Biochemist: We have a nanobody designed against the UPF0147 protein JW754_03795.

The target sequence is: MTDKVKEAIELLEGILNDRGVPRNIKSSIEESMSTLNDPEESENVKLSTVISILDDASNDPNISLYARTKMWDVVSKLEELNR

The starting nanobody is: QVKLQQSGGGLVQPGGSLRLSCAASESNENVLGMGWYRQAPGNQRELVATIADSGETLYADSVKGRFTISRDNAKNTVYLQMNNLEPGDTAVYYCNLIRRTEGGRIRRYWGQGTQVTVSS

Predicted complex (target, then binder):
């Protein structure tokens, strides 16, 4: 497990533990965690896939501004890692 | 490329007020929201306030009732009115802008930072 993948997992765990984030978003995060833990995927594919999943989740018009801001913060950090 | 130019800030006594401004170089390019974060020495950057494209606002608990975020859509500028400032508000304040690119990706842009110091 690379340092980048470990950091991504920590960021996603922060979302999972946040009571202000709705269950459907947490389900998307759990899907992302499965991708990060897949031993058959490369680091770049893992990070890009997780970013894509979270970008799509943030498009839900029913998400509160709190949850969207949380998602935007995490996506931004993942984009920095994936550079 | 979006560039954010901040103005305002400075030194103020406890109980004072300041108004921060942040102008984006580009307007009407799928902006999802703008906001303010702050960072004190030794701390992580933290959210202060966000205003969404819908006009909905969000504030950190520590600033509710004292700070007001607003946006001038014609100028693509966001403002932070800070009242009843406390020494704990001392930090570098960063504005940010979130947009969706034509490729559907979310991109965040940061201003250069503005020092706010609250001291007697």
């Amino acid at each position: 497990m690379t340092d980048k993948v470990k950091e991504a997992i920590e960021l996603l765990e922060g979302i999972l533990n946040d009571r202000g984030v709705p269950r459907n978003i947490k389900s998307s995060i759990e899907e992302s965690m499965s991708t990060l833990n897949d031993p058959e995927e490369s680091e770049n594919v893992k990070l890009s896939t997780v970013i894509s999943i979270l970008d799509d989740a943030s498009n839900d018009p029913n998400i509160s501004l709190y949850a969207r801001t949380k998602m935007w913060d995490v996506v931004s950090k993942l984009e920095e890692l994936n550079r | 490329q979006v560039k954010l130019q901040q103005s305002g800030g400075g030194l103020v006594q406890p109980g004072g007020s300041l108004r921060l401004s942040c102008a984006a170089s580009e307007s009407n390019e799928n902006v999802l929201g703008m906001g303010w974060y702050r960072q004190a020495p030794g701390n992580q950057r933290e959210l202060v306030a966000t205003i969404a494209d819908s006009g909905e606002t969000l504030y950190a608990d520590s600033v509710k009732g004292r700070f007001t975020i607003s946006r001038d859509n014609a100028k693509n500028t966001v403002y932070l009115q800070m009242n009843n400032l406390e020494p704990g508000d001392t930090a570098v304040y960063y504005c940010n802008l979130i947009r969706r690119t034509e490729g559907g990706r979310i991109r965040r842009y940061w201003g250069q930072g503005t020092q706010v110091t609250v001291s007697s």

How does it sit?

Structural biologist: The structures and the changes in binding discussed here are all computed, not measured. With each chain numbered sequentially, the nanobody lies against a helical face. Its L32 in CDR1 and I98, I106 and R108 in CDR3 gather around target W72. CDR2 residues T50, A52, E56 and L58 cover target L65. Nearby, binder E56, R105, R107 and R108 form salt bridges with target R68, D55, E79 and D73, respectively.

Biochemist: The first round is T57→D/L58→I. What happens?

Structural biologist: Binder T57 grazes target L65, while L58 rests against target L65 and Y66. Predicted binding is essentially unchanged, so the start remains the working design. Binder I58 keeps target L65 but loses Y66, and D57 stays peripheral. Several salt bridges also rearrange, so gains and losses may cancel.

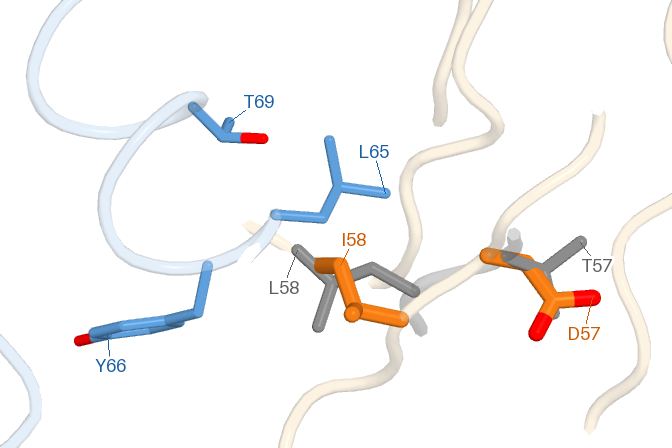
T57→D/L58→I beside target L65, Y66 and T69, with old side chains gray, new ones orange and target residues blue. Only one of the repeated predictions is pictured each time, with dashes for its possible hydrogen bonds; some don't hold up in repeat predictions, and the text doesn't count them.

Biochemist: What about E56→I/R107→K?

Structural biologist: Binder E56 touches target L65 and pairs with R68; binder R107 pairs with target E79. The variant underperforms badly in silico and has no reliable pose. Removing the carboxylate near target R68 may contribute, but the edits cannot be separated.

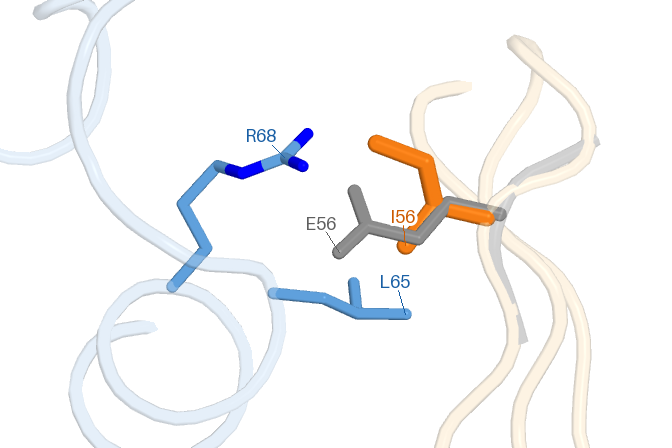
E56→I overlaid on the earlier pose, near target L65 and R68.

Biochemist: And E56→Q/T57→S?

Structural biologist: These replace the same glutamate and the threonine skimming target L65. The modelled interaction gets weaker. Binder Q56 still meets target L65, but the salt bridges to target R68 and D55 disappear. Glutamine is about the size of glutamate, so charge may matter here.

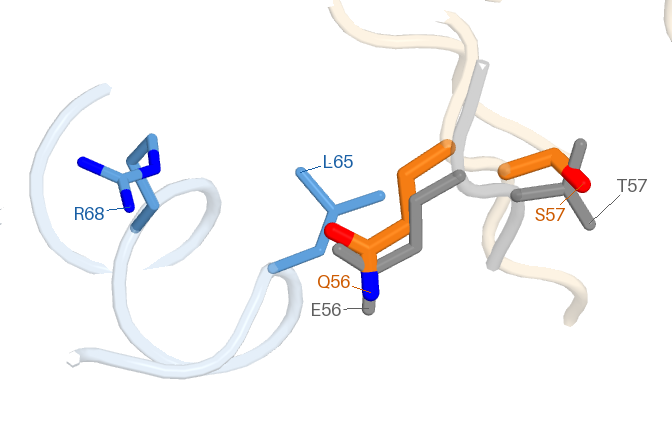
E56→Q/T57→S with target L65 and R68.

Biochemist: How does L32→V/T50→D fare?

Structural biologist: Binder L32 leans on target W72, and T50 on target L65. The pair is expected to reduce affinity sharply. No trustworthy pose emerges. Aspartate may be costly to bury beside a leucine, and valine may fall short of the tryptophan.

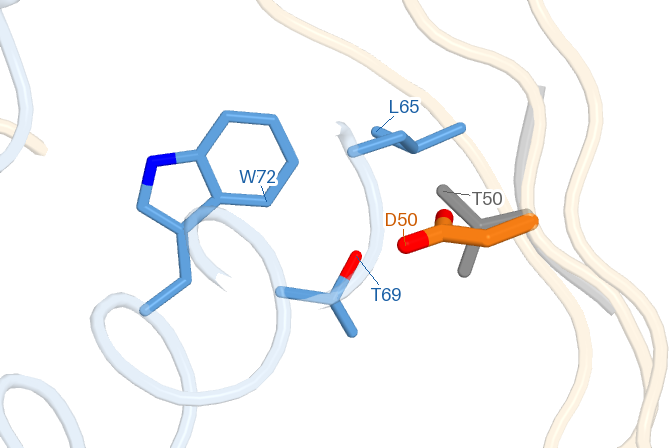
T50→D overlaid on the earlier pose, near target L65, T69 and W72.

Biochemist: What does R105→K/R108→S do?

Structural biologist: Binder R105 pairs with target D55, while R108 lies across target W72, D73 and S76, forming a salt bridge with the aspartate. This variant outperforms the start in silico and becomes the working design. Binder K105 now packs and pairs with target E79, R100 takes over target D55, and S108 only brushes target S76. CDR3 may settle better this way, although some polar contacts vanish and binder R107 ends up near the like charge of target R83.

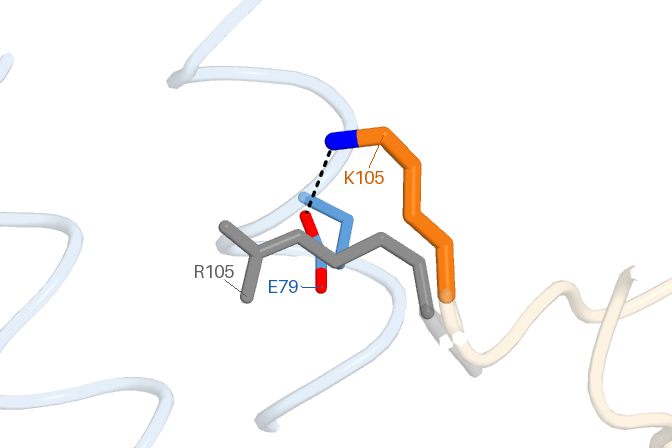
R105→K beside target E79, with the old binder overlaid on the new pose.

Biochemist: What comes of I98→F/I106→F?

Structural biologist: Both isoleucines contact target W72, and binder I106 also reaches target V75. The edits are expected to hurt. The rings keep those partners, but binder K105 loses its packing against target E79, suggesting that the added bulk displaces the loop.

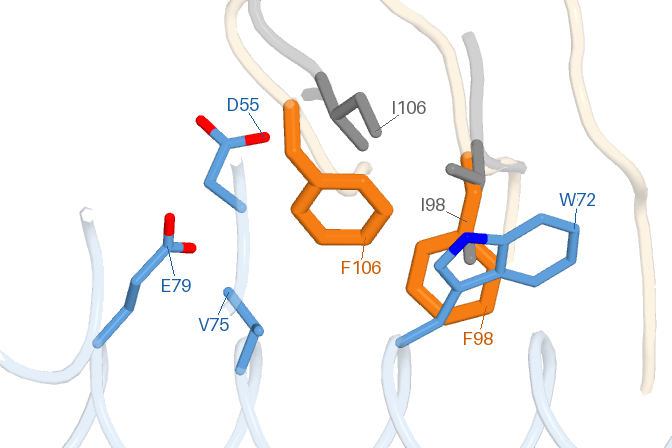
I98→F/I106→F with target D55, W72, V75 and E79, the old binder overlaid on the new pose.

Biochemist: And G104→L/I106→K?

Structural biologist: Binder G104 lightly touches target D55, and I106 sits on target W72 and V75. The modelled interaction gets much weaker. The pose shifts as binder K106 bonds with target D55, S58 and N59, while R100 loses target D55 and K105 its packing on target E79. The new polar contacts probably fail to repay the disruption.

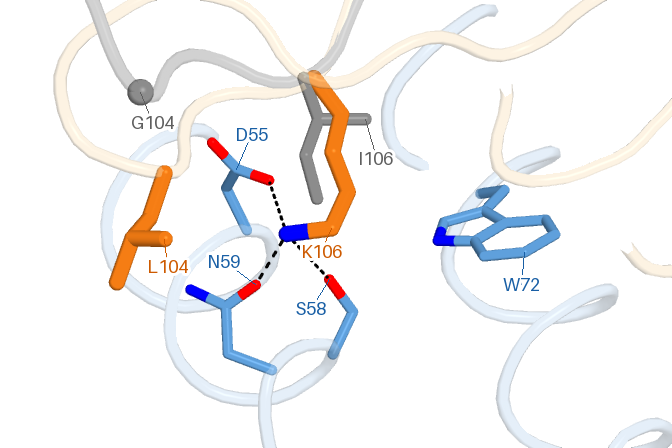
G104→L/I106→K with target D55, S58, N59 and W72, the old binder overlaid on the new pose.

Biochemist: How about L32→Y/I98→V?

Structural biologist: Both original residues press against target W72. This round underperforms in silico. Both replacements keep that contact, and Y32 adds a hydrogen bond to target N59, but CDR3 loses contacts with target D55, V75 and E79. Resizing the residues around the tryptophan may unsettle the loop.

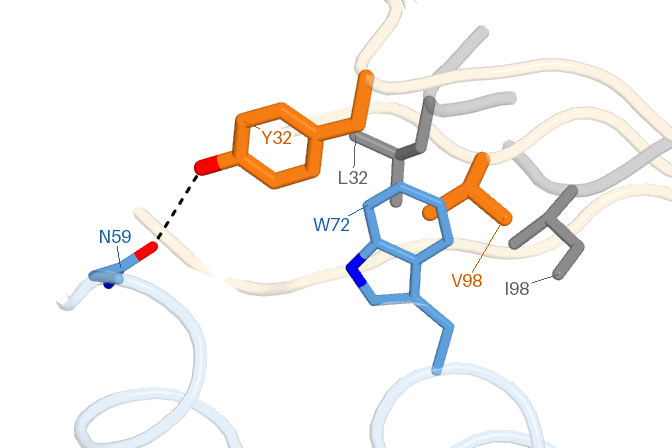
L32→Y/I98→V beside target N59 and W72.

Biochemist: What happens with E56→T/S108→G?

Structural biologist: In the working design, E56 lies against target L65 and S108 just reaches target S76. A large drop in affinity is expected. The pose is too uncertain to read contacts from, though threonine removes a charge and glycine could loosen CDR3.

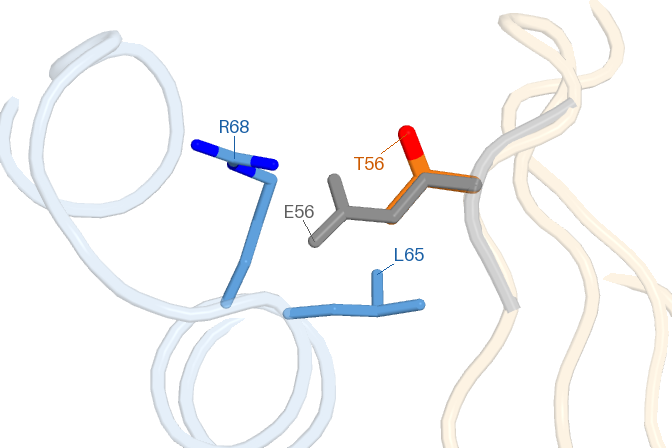
E56→T overlaid on the earlier pose, near target L65 and R68.

Biochemist: And M34→R/T57→L?

Structural biologist: Binder M34 has no consistent target contact, and T57 only skims target L65. The modelled interaction gets stronger, and both edits join the working design. Yet R34 makes no steady contact either, and L57 remains marginal, so the contacts do not explain the gain.

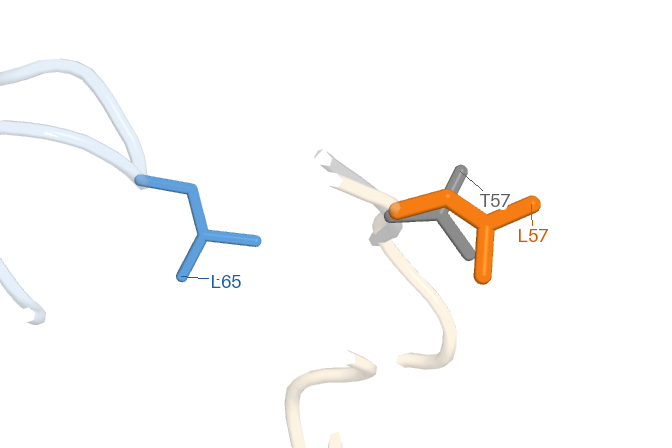
T57→L beside target L65.

Biochemist: What does E56→D/K105→L give?

Structural biologist: Binder E56 rests on target L65, and K105 on target E79. The pair is expected to reduce affinity. The shorter D56 scarcely reaches target L65, while L105 still meets target E79 but offers no complementary charge. Either loss could be responsible.

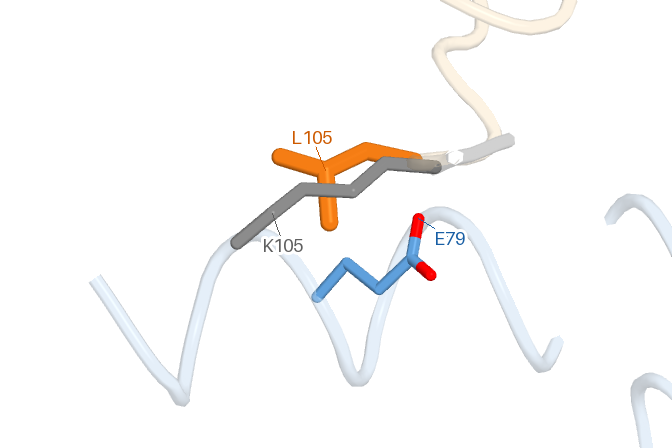
K105→L beside target E79.

Biochemist: How does L32→Y/G33→F compare?

Structural biologist: Binder L32 packs against target W72, which G33 only grazes. The variant underperforms by a wide margin in silico. Binder Y32 keeps the tryptophan and F33 contacts target L65, R68 and W72, but K105 comes off target E79. A ring where there was no side chain may crowd the interface or strain the backbone.

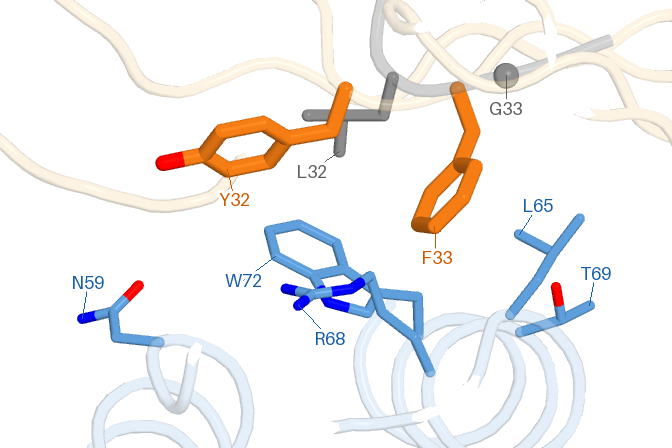
L32→Y/G33→F among target N59, L65, R68, T69 and W72.

Biochemist: What about E56→T/L57→I?

Structural biologist: Both residues touch target L65, the glutamate more fully. These edits are expected to hurt greatly, and there is no dependable pose. Both variants carrying T56 behave this way, which casts suspicion on it without isolating it.

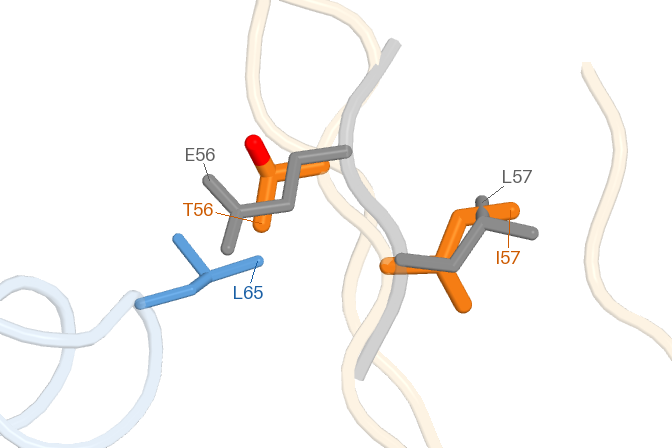
E56→T/L57→I overlaid on the earlier pose, near target L65.

Biochemist: And G104→A/S108→N?

Structural biologist: Binder G104 and S108 make glancing contacts with target D55 and S76, respectively. Here the modelled interaction weakens. Binder N108 gains hydrogen bonds to target D73 and S76, while A104 adds nothing. Those bonds may not repay the cost of shedding water, or the loop may prefer glycine's flexibility at 104.

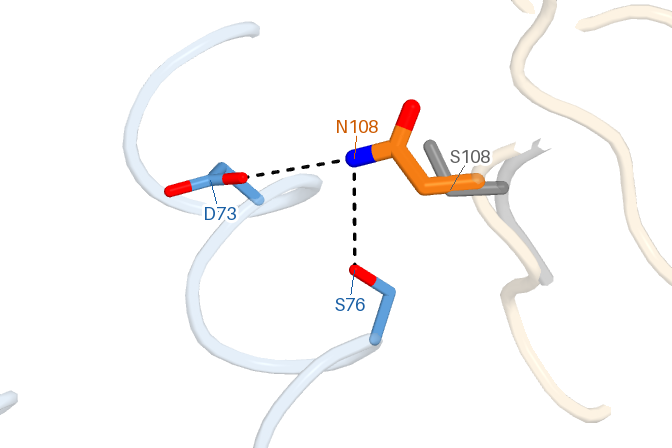
S108→N with target D73 and S76.

Biochemist: What follows from L58→Y/S108→H?

Structural biologist: Binder L58 covers target L65 and Y66, and S108 sits at the edge of target S76. The edits are expected to reduce affinity substantially. Binder Y58 retains both partners, and H108 packs against target D73 and hydrogen-bonds to its backbone. Contacts also appear elsewhere, leaving the loss unexplained, though larger rings could introduce strain.

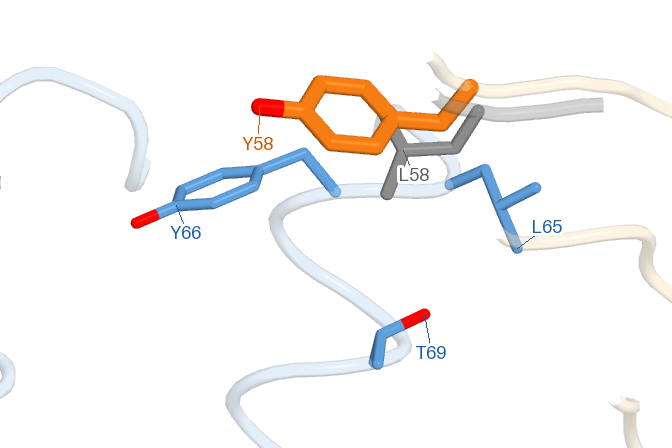
L58→Y beside target L65, Y66 and T69.

Biochemist: How about K105→L/I106→V?

Structural biologist: Binder K105 lies along target E79, and I106 against target W72 and V75. The modelled interaction becomes far weaker. All those partners remain, and V106 adds a backbone hydrogen bond to target E79. Losing a positive charge near that glutamate is a plausible cause, consistent with the earlier L105 variant, but valine may also fill its space less well.

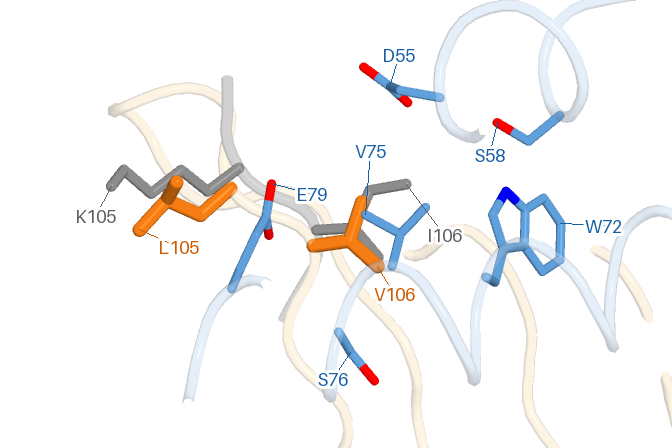
K105→L/I106→V among target D55, S58, W72, V75, S76 and E79.

Biochemist: What does T50→V/R107→A do?

Structural biologist: Binder T50 now only brushes target L65 and T69, while R107 sits close to target R83. The pair is expected to enhance affinity and enters the working design. Binder V50 packs against target L65, and A107 just touches target S76. Replacing a hydroxyl with a methyl likely suits the leucine, and alanine likely relieves charge repulsion, but their shares are unknown.

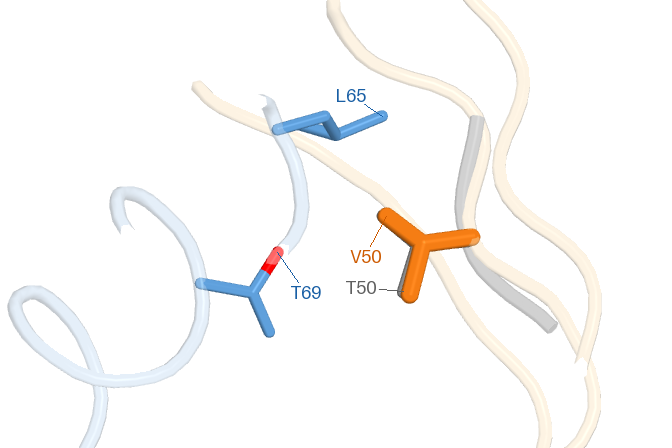
T50→V beside target L65 and T69.

Biochemist: And L32→F/L57→Y?

Structural biologist: Binder L32 contacts target W72, and L57 skims target L65. Predicted affinity holds about level, so the working design stays. The aromatic replacements make the same contacts, apparently tolerated without adding anything useful.

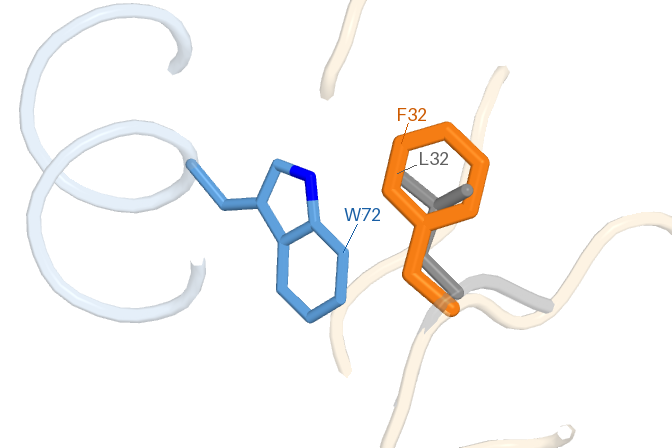
L32→F beside target W72.

Biochemist: Which design comes out best overall?

Structural biologist: The one carrying M34→R/T50→V/T57→L/R105→K/R107→A/R108→S. It far outperforms the start in silico, and its interface is predicted with confidence.

Its sequence is: QVKLQQSGGGLVQPGGSLRLSCAASESNENVLGRGWYRQAPGNQRELVAVIADSGELLYADSVKGRFTISRDNAKNTVYLQMNNLEPGDTAVYYCNLIRRTEGGKIASYWGQGTQVTVSS

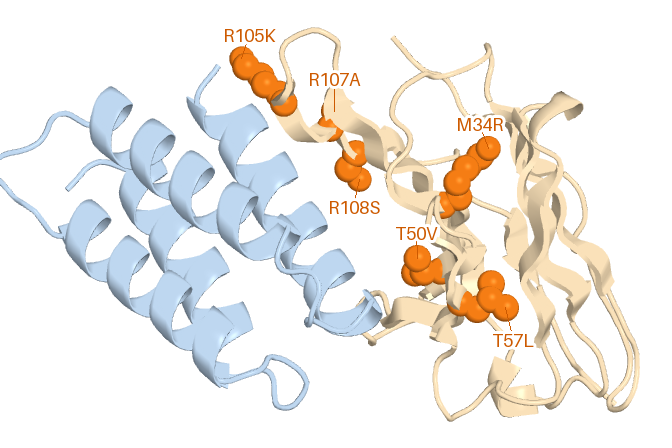
The final complex, with the target pale blue, the binder pale orange and side chains that differ from the start as orange spheres.

Biochemist: So what does this target want from a binder?

Structural biologist: The predictions favor two hydrophobic patches with matched charges around them. Binder L32, I98 and I106 surround target W72, with I106 extending to target V75. Binder V50, A52 and L58 cover target L65, with L58 also on target Y66. At the edges, they favor glutamate at binder 56 for target R68, arginine at 100 for target D55, and lysine at 105 beside target E79. Small residues suit binder 104, 107 and 108.

Because the edits come in pairs, single-position preferences remain inferences. Still, the predictions argue against replacing binder E56, putting leucine at 105, placing charge at 50 or 106, or leaving a positive side chain near target R83. Rings at binder 33, 58, 98, 106 and 108 all accompany weaker predicted binding, whereas F32 with Y57 is tolerated. Extra hydrogen bonds alone are a poor guide, since several variants gain them and still underperform in silico.